Q: An arginine on one target strand meets this binder in two ways, through backbone hydrogen bonds and by lying against a tyrosine. The target is a LytR family transcriptional regulator from Nonomuraea, and its partner is a 69-residue minibinder.

Target: MLATAGSLILLVACAGAAQRVINGQGLLPYEMLEVEPGALREVSSIGTVVARNTVRLLDDHTVQVINLLIMDVGAPSFGNASAAARTALEGRGWVRSGSSYDDLIHMESPQWAFTSLTITPIRKLAGYGAEVADSVMKSPKADAYLLIDVTPFR

Starting binder: MTLEEAAEKILAENPEVKEAFVVRLPSTGELKVGVTMKDGSVYVAYNYDDLQELIALAIPEGFPGRVVR

Backbone model:
Amino acid sequence: MLATAGSLILLVACAGAAQRVINGQGLLPYEMLEVEPGALREVSSIGTVVARNTVRLLDDHTVQVINLLIMDVGAPSFGNASAAARTALEGRGWVRSGSSYDDLIHMESPQWAFTSLTITPIRKLAGYGAEVADSVMKSPKADAYLLIDVTPFR
Amino acid sequence: MTLEEAAEKILAENPEVKEAFVVRLPSTGELKVGVTMKDGSVYVAYNYDDLQELIALAIPEGFPGRVVR
């Protein structure tokens, strides 16, 4: 009879622990997705990174670390800068992918699995809720800067 | 709950949050709710529950999990 009571206590404890693990929202480890440092170096090599930030996006127990690079590629306008950046990235094996909207270019690389980037004007930085120094946003060159979002996916 | 209501609730409930907002990510065009923490960190999620969970994990400054490449 005492063995039966001990077994019930163990079953309750095990069921409770298993329930927490099974239902363990906030108790289970998140899966962190980060961009390979080599990919960031490759993207950064097309110009000068004048500022950078990161944003962490949670989607279903996965945290994506989104890299935001503000880049000067030496062009006089956004249109010239984005075209130059696309050409430079294509020379490094990046391929245009996804839909094309207004001032937005999507690219992916066969070399960097599960990595995508977008090229947009720096005014889109606000769309990430992120900030950089006022000197960057107020620069006379700001209209020709690129915001390059380098994002891990999956 | 709307994303604006989620931002207001998150800001009211979490003293470590400097500001809360609704954003549209350029890459997807999708609306998200997000926060800037008082330490400058930025967190974004699709809804209130996910954003609250992410904030809770950031305090105590531990990101559990492993790097996936």

What surrounds that arginine?

A: It is target R56. The binder's third strand runs alongside, with V42 and V44 making backbone hydrogen bonds to target R56 and, for V44, L58. The binder's first strand covers target G127 to G129, its second helix meets target Y30 and L58, and its tail reaches target M32. These structures are computed, and every effect described rests on a model's assessment of the predicted interface, not on measurement.

Q: Call the best design so far the parent sequence; all swaps are in the binder. Its D50 rests against target L58, and its F63 against target M32. Might the variant with D50Y and F63V bind more poorly?

A: Yes, poorer binding is expected. No reliable bound arrangement emerges, so neither swap can be singled out.

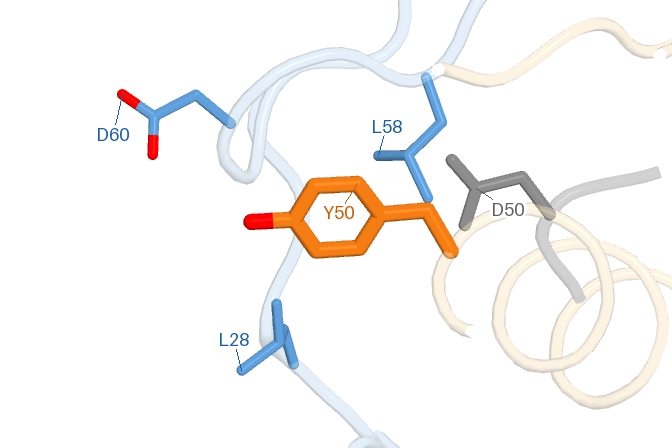
D50Y near target L28, L58 and D60, with the old side chain gray, the new one orange and target residues blue. Throughout, dashed lines are the polar contacts of just the one model drawn; the discussion ignores those that don't recur across predictions.

Q: Binder E61, in the second helix, has no lasting target contact. Claim: the E61N variant and the parent sequence bind about equally. True or false?

A: True, as predicted here. The binder shifts, but asparagine finds no steady partner either.

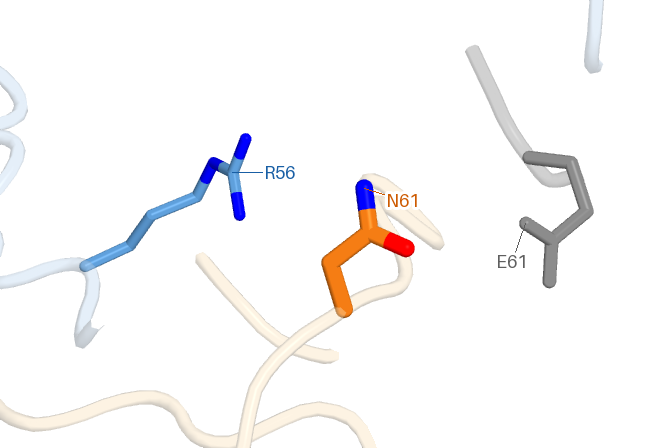
E61N near target R56, with the old binder laid onto the new pose.

Q: Binder A45, in the third strand, grazes target L57 and L58, while F63 meets target M32. Is binding enhanced by A45I with F63Q?

A: No, predicted binding is greatly diminished, and the binder cannot be placed with confidence. Crowding at position 45 or loss of the aromatic ring could be responsible.

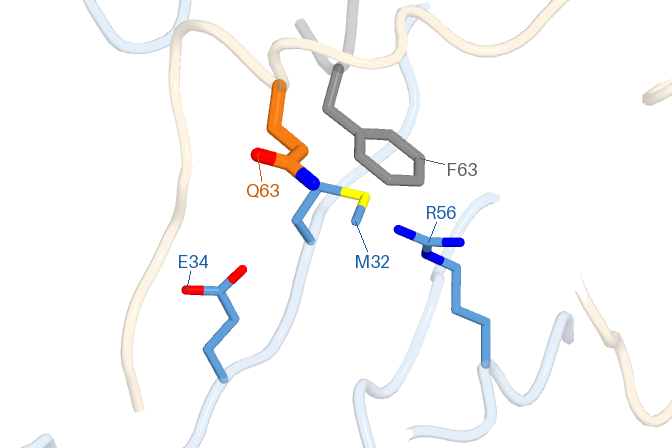
F63Q near target M32, E34 and R56.

Q: In the binder's tail, P64 has no steady partner and R66 makes a backbone hydrogen bond with target M32. Would P64D with R66F hurt how it sticks?

A: No, the prediction shows no real effect. In a shifted pose, binder D64 stays free and F66 lies against target Y30, M32 and V63. That packing may offset the lost hydrogen bond.

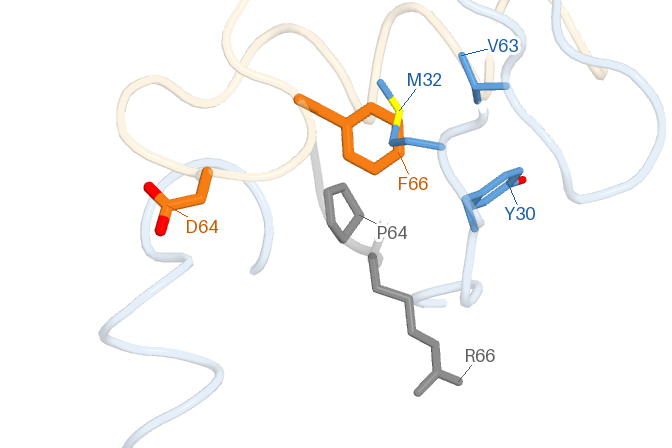
R66F and P64D with target Y30, M32 and V63, the old binder overlaid on the new pose.

Q: Nearby, binder G65 only brushes target Y30. Is G65A bad news for binding?

A: No, the predicted news is neutral. The binder moves, but alanine still only brushes Y30, so its methyl group seems to add little.

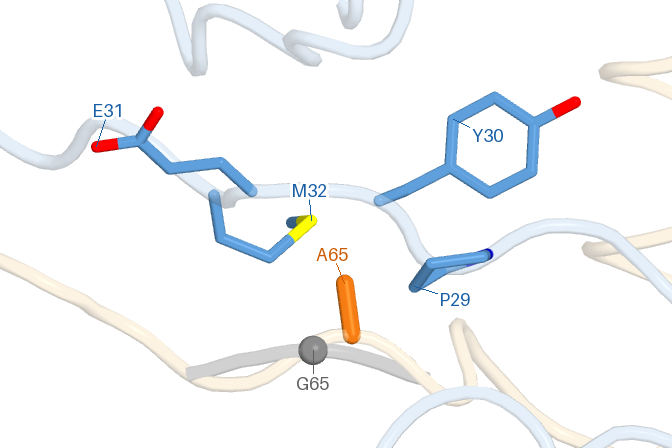
G65A beside target P29, Y30, E31 and M32.

Q: In the binder's first strand, E19 sits near the like-charged target E131, and V23 covers target G127. Does E19H with V23F disrupt association?

A: No, modelled association is about the same. The binder shifts, its H19 and F23 just skimming target G129 and G127 respectively. Binder L25 leaves target Y128, while F63 gains target V63. Relief of repulsion may balance looser strand packing.

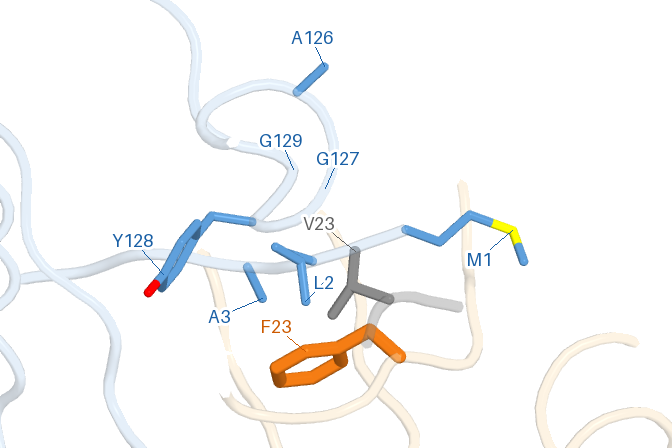
V23F among target residues M1 to A3 and A126 to G129.

Q: Binder Y43 is the third-strand tyrosine against target R56. Might Y43F be expected to bind more poorly?

A: No, predicted binding is similar. Phenylalanine keeps the contact despite a shift in pose, suggesting the hydroxyl is dispensable.

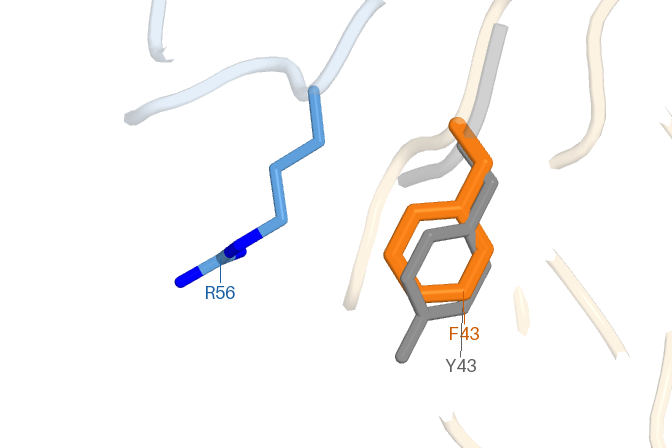
Y43F beside target R56, with the old binder superimposed on the new pose.

Q: Binder A45 lightly touches target L57 and L58, and P64 has no steady contact. Claim: A45Y with P64F binds about as well as the parent sequence. True or false?

A: False; it is predicted to bind far worse, with no trustworthy pose. Both variants that enlarge A45 fare badly, hinting at limited room, though each carries a second swap.

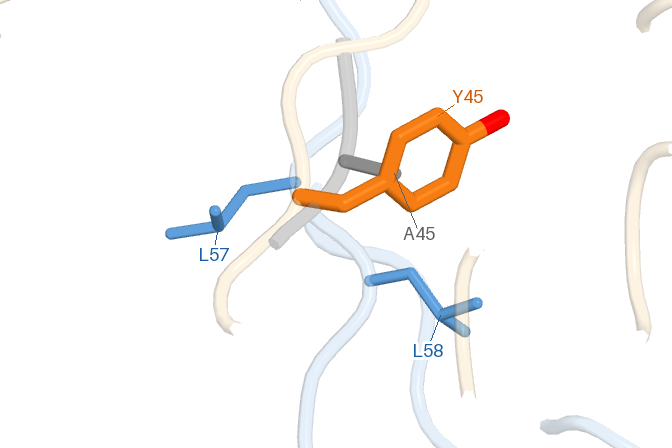
A45Y beside target L57 and L58.

Q: Binder S27, in a loop, skims target L104, T118, Y128 and D149. Is binding enhanced by S27A?

A: No, it is diminished in the prediction, and the binder's placement becomes uncertain. The hydroxyl may support the loop or a polar interaction, but such faint contacts don't settle the reason.

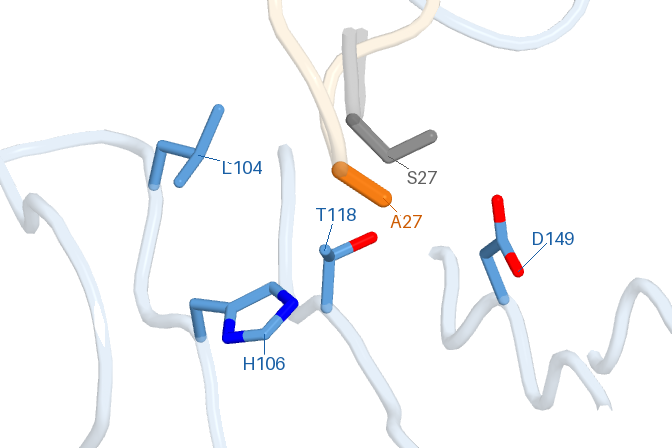
S27A near target L104, H106, T118 and D149.

Q: In that loop, binder P26 nestles against target K124, G127 and Y128; Y43 lies on target R56. Would P26S with Y43A hurt binding?

A: Yes, it's predicted to hurt, leaving no dependable pose. Both swaps remove a ring from the interface, and losing proline may also loosen the loop. Either could matter.

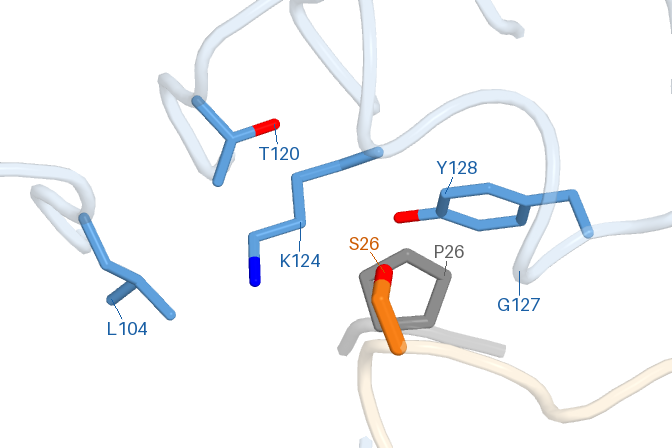
P26S with target L104, T120, K124, G127 and Y128.

Q: Binder P60, in the second helix, lacks a steady contact, and R66 pairs with the backbone of target M32. Frankly, is P60K with R66S bad news?

A: No, good news: predicted binding rises sharply, and this becomes the parent sequence. Neither new residue holds the target steadily, but the binder resettles, with its E53 replacing D50 against target L58. Removing a helical proline may help, though the contacts don't explain the gain or separate the swaps.

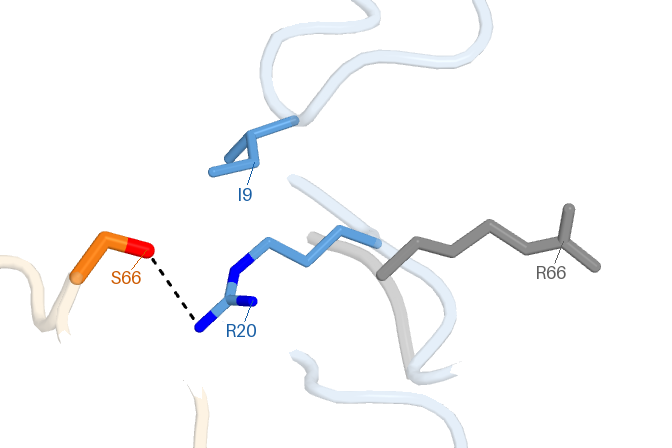
R66S with target I9 and R20, the old binder laid onto the new pose.

Q: Binder F63 now touches target M32, R56 and V63, and Y43 still meets R56. Does Y43F with F63V disrupt association?

A: Yes, modelled association is severely disrupted. Binder F43 keeps target R56, the only partner the new valine retains. As the pose shifts, binder L57 gains target I22 and E53 loses target L58. Since Y43F alone is neutral in the starting binder, the smaller side chain at 63 is the likelier cause.

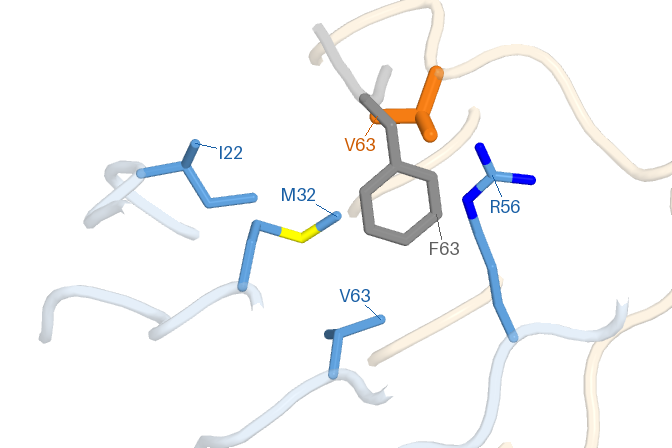
F63V among target I22, M32, R56 and V63.

Q: On the second helix, binder E53 hydrogen-bonds to target Y30 and touches both it and L58. Binder L57 also leans on Y30. Might E53K with L57E bind more poorly?

A: Yes, weaker binding is expected. The binder shifts: its K53 hardly reaches Y30, E57 lies against target L27, and D50 regains target L58. Losing both holds on the tyrosine probably accounts for it.

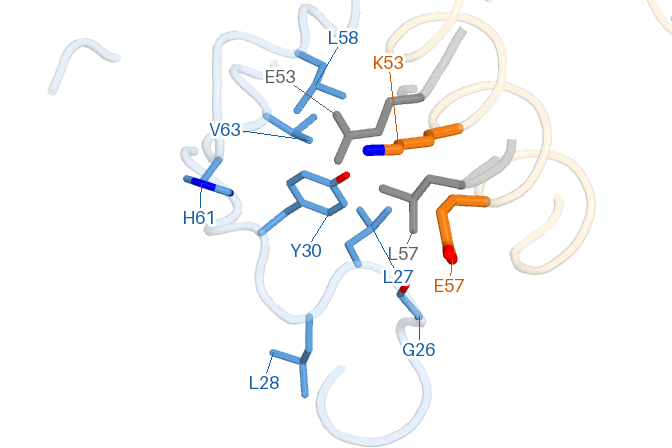
L57E and E53K near target L27, L28, Y30 and L58.

Q: Binder L57 contacts target Y30, and E61 now contacts target L28. Claim: L57D with E61N binds about like the parent sequence. True or false?

A: False; computed binding is far worse. Binder D57 still meets Y30, joined by L54, while N61 has no steady partner. Binder D50 replaces E53 against target L58. A charged aspartate is plausibly a poor substitute for leucine against an aromatic ring.

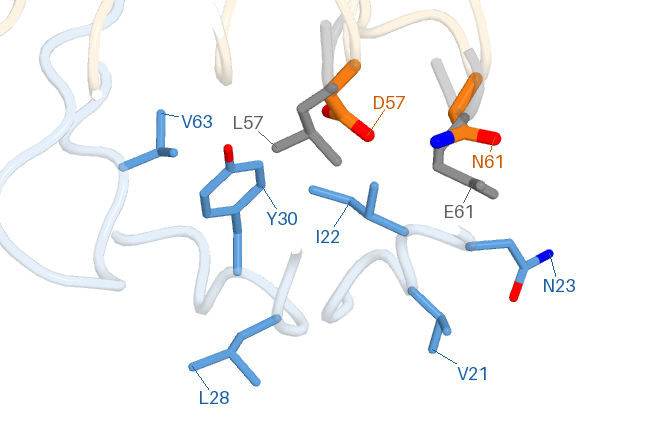
L57D and E61N near target I22, N23, L28 and Y30.

Q: At the tail's tip, binder R69 rests against target R52. Is binding enhanced by R69E?

A: No, it is essentially unaltered in the model. Binder E69 touches target A51 and makes a backbone hydrogen bond with A133, while binder E61 gains target I22. A chain end may be too mobile for such changes to count.

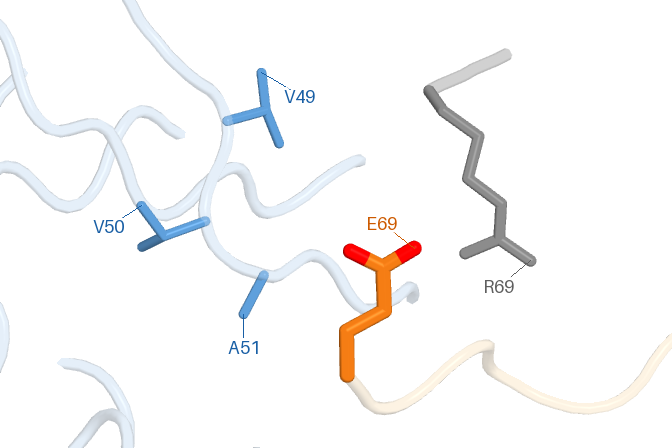
R69E near target V49, V50 and A51, with the old binder overlaid on the new pose.

Q: Binder D50 only grazes target L58 in this parent sequence, and binder L57 sits on target Y30. Would D50N with L57V hurt how it sticks?

A: Yes, it's predicted to hurt badly. In a shifted pose, binder N50 meets target L58, and V57 meets target L27 and Y30, so the contacts don't explain the drop. Valine is shorter than leucine and less suited to helices, which may contribute.

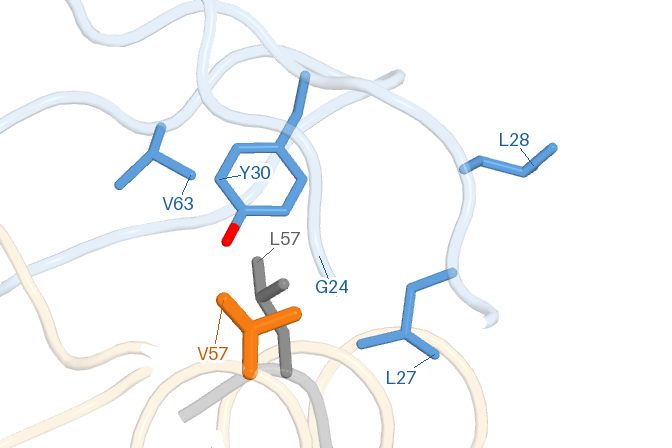
L57V among target G24, L27, L28, Y30 and V63.

Q: Binder F21, in the first strand, covers target G129, and L54, in the second helix, meets target L58 and V63. Is F21L with L54Q bad news?

A: Yes, predicted binding suffers greatly. The binder moves, and its L21 scarcely reaches G129. Its Q54 keeps target L58 and hydrogen-bonds to the R56 backbone, but loses V63. That bond apparently cannot repay the nonpolar packing lost across the two sites.

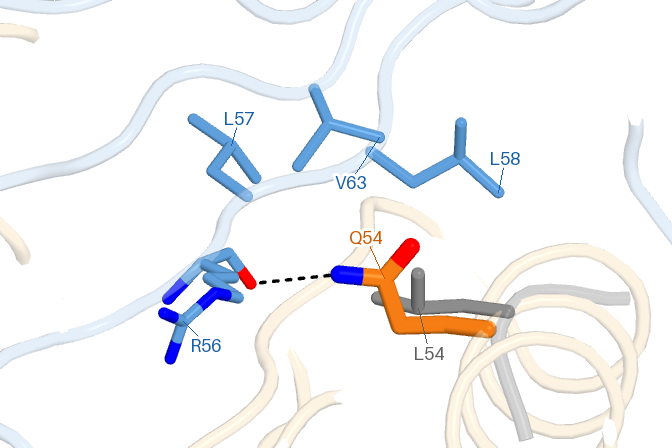
L54Q beside target R56, L57, L58 and V63.

Q: Binder E61 touches target L28 in the current parent sequence. Does E61N alone disrupt association here?

A: No, association is predicted to improve, and the swap joins the parent sequence. Binder N61 has no steady contact, though P26 gains target G127, so the cause is unclear. The same swap is neutral in the starting binder, so context matters. This also points to L57D as the harmful half of the earlier pair.

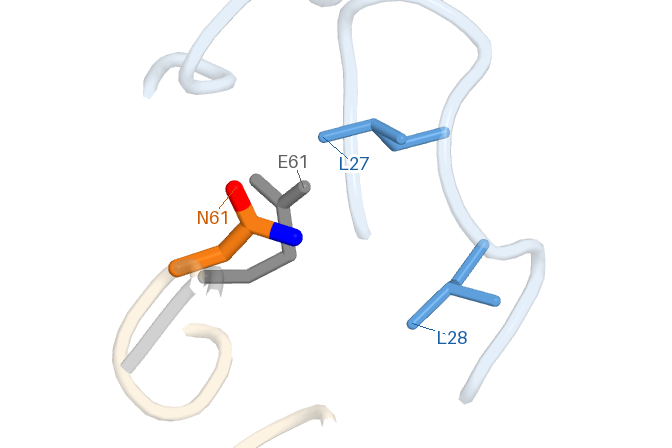
E61N near target L27 and L28.

Q: Binder L25, in the first strand, lies on target Y128, and K32, in the second, on target L57. Might L25K with K32R bind more poorly?

A: No, it is expected to bind better, and both swaps are kept. Binder K25 just brushes target G127, while R32 hydrogen-bonds to that glycine's backbone. Binder L54 gains target L57, and K60 bonds to the backbone of target G24. Against that, binder D50 nears the like-charged target D59, S27 loses a hydrogen bond to target D149, and V42 leaves target G129. Arginine's longer reach may be the benefit, but neither swap is tested alone.

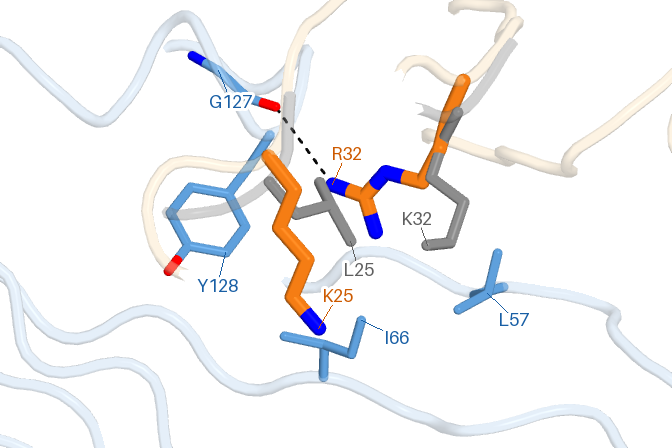
K32R and L25K with target L57, I66, G127 and Y128.

Q: Which design comes out best overall?

A: The one carrying L25K, K32R, P60K, E61N and R66S. It is predicted to bind far better than the start, with a confidently modelled interface.

Its sequence: MTLEEAAEKILAENPEVKEAFVVRKPSTGELRVGVTMKDGSVYVAYNYDDLQELIALAIKNGFPGSVVR

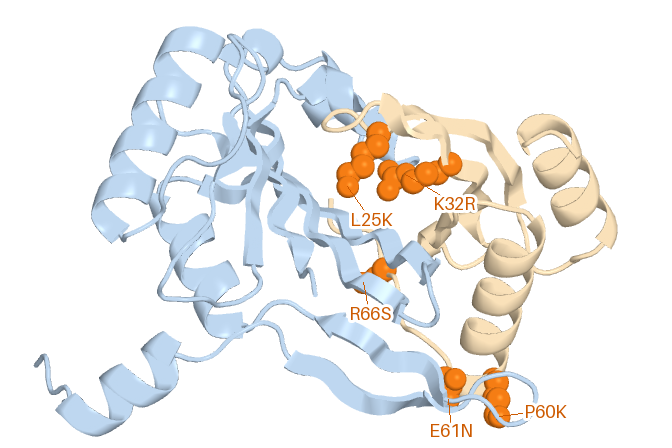
The final complex, with the target pale blue, the binder pale orange and side chains that differ from the start as orange spheres.

Q: So what does this target want from a binder?

A: The predictions favor a paired strand with nonpolar packing on either side. Binder V42 and V44 supply the backbone bonds, with an aromatic ring at 43 against target R56. On one side, binder F21, V23 and P26 cover the target's G127 to G129 stretch, and R32 offers it a hydrogen bond. On the other, binder E53 and L57 hold target Y30, L54 meets target L57, L58 and V63, and the large F63 ring spans target I22, M32 and R56. Polar K60 and N61 on the binder reach the backbone of target G24 and N23.

The predictions also favor keeping binder S27, and avoiding bulk at 45, a smaller or polar residue at 63, and shorter or charged replacements for binder L57. Variants that give up binder F21 and L54, or P26 and Y43, also fare worse. Most of those warnings come from paired swaps, so they are firmer for the pairs than for any one position.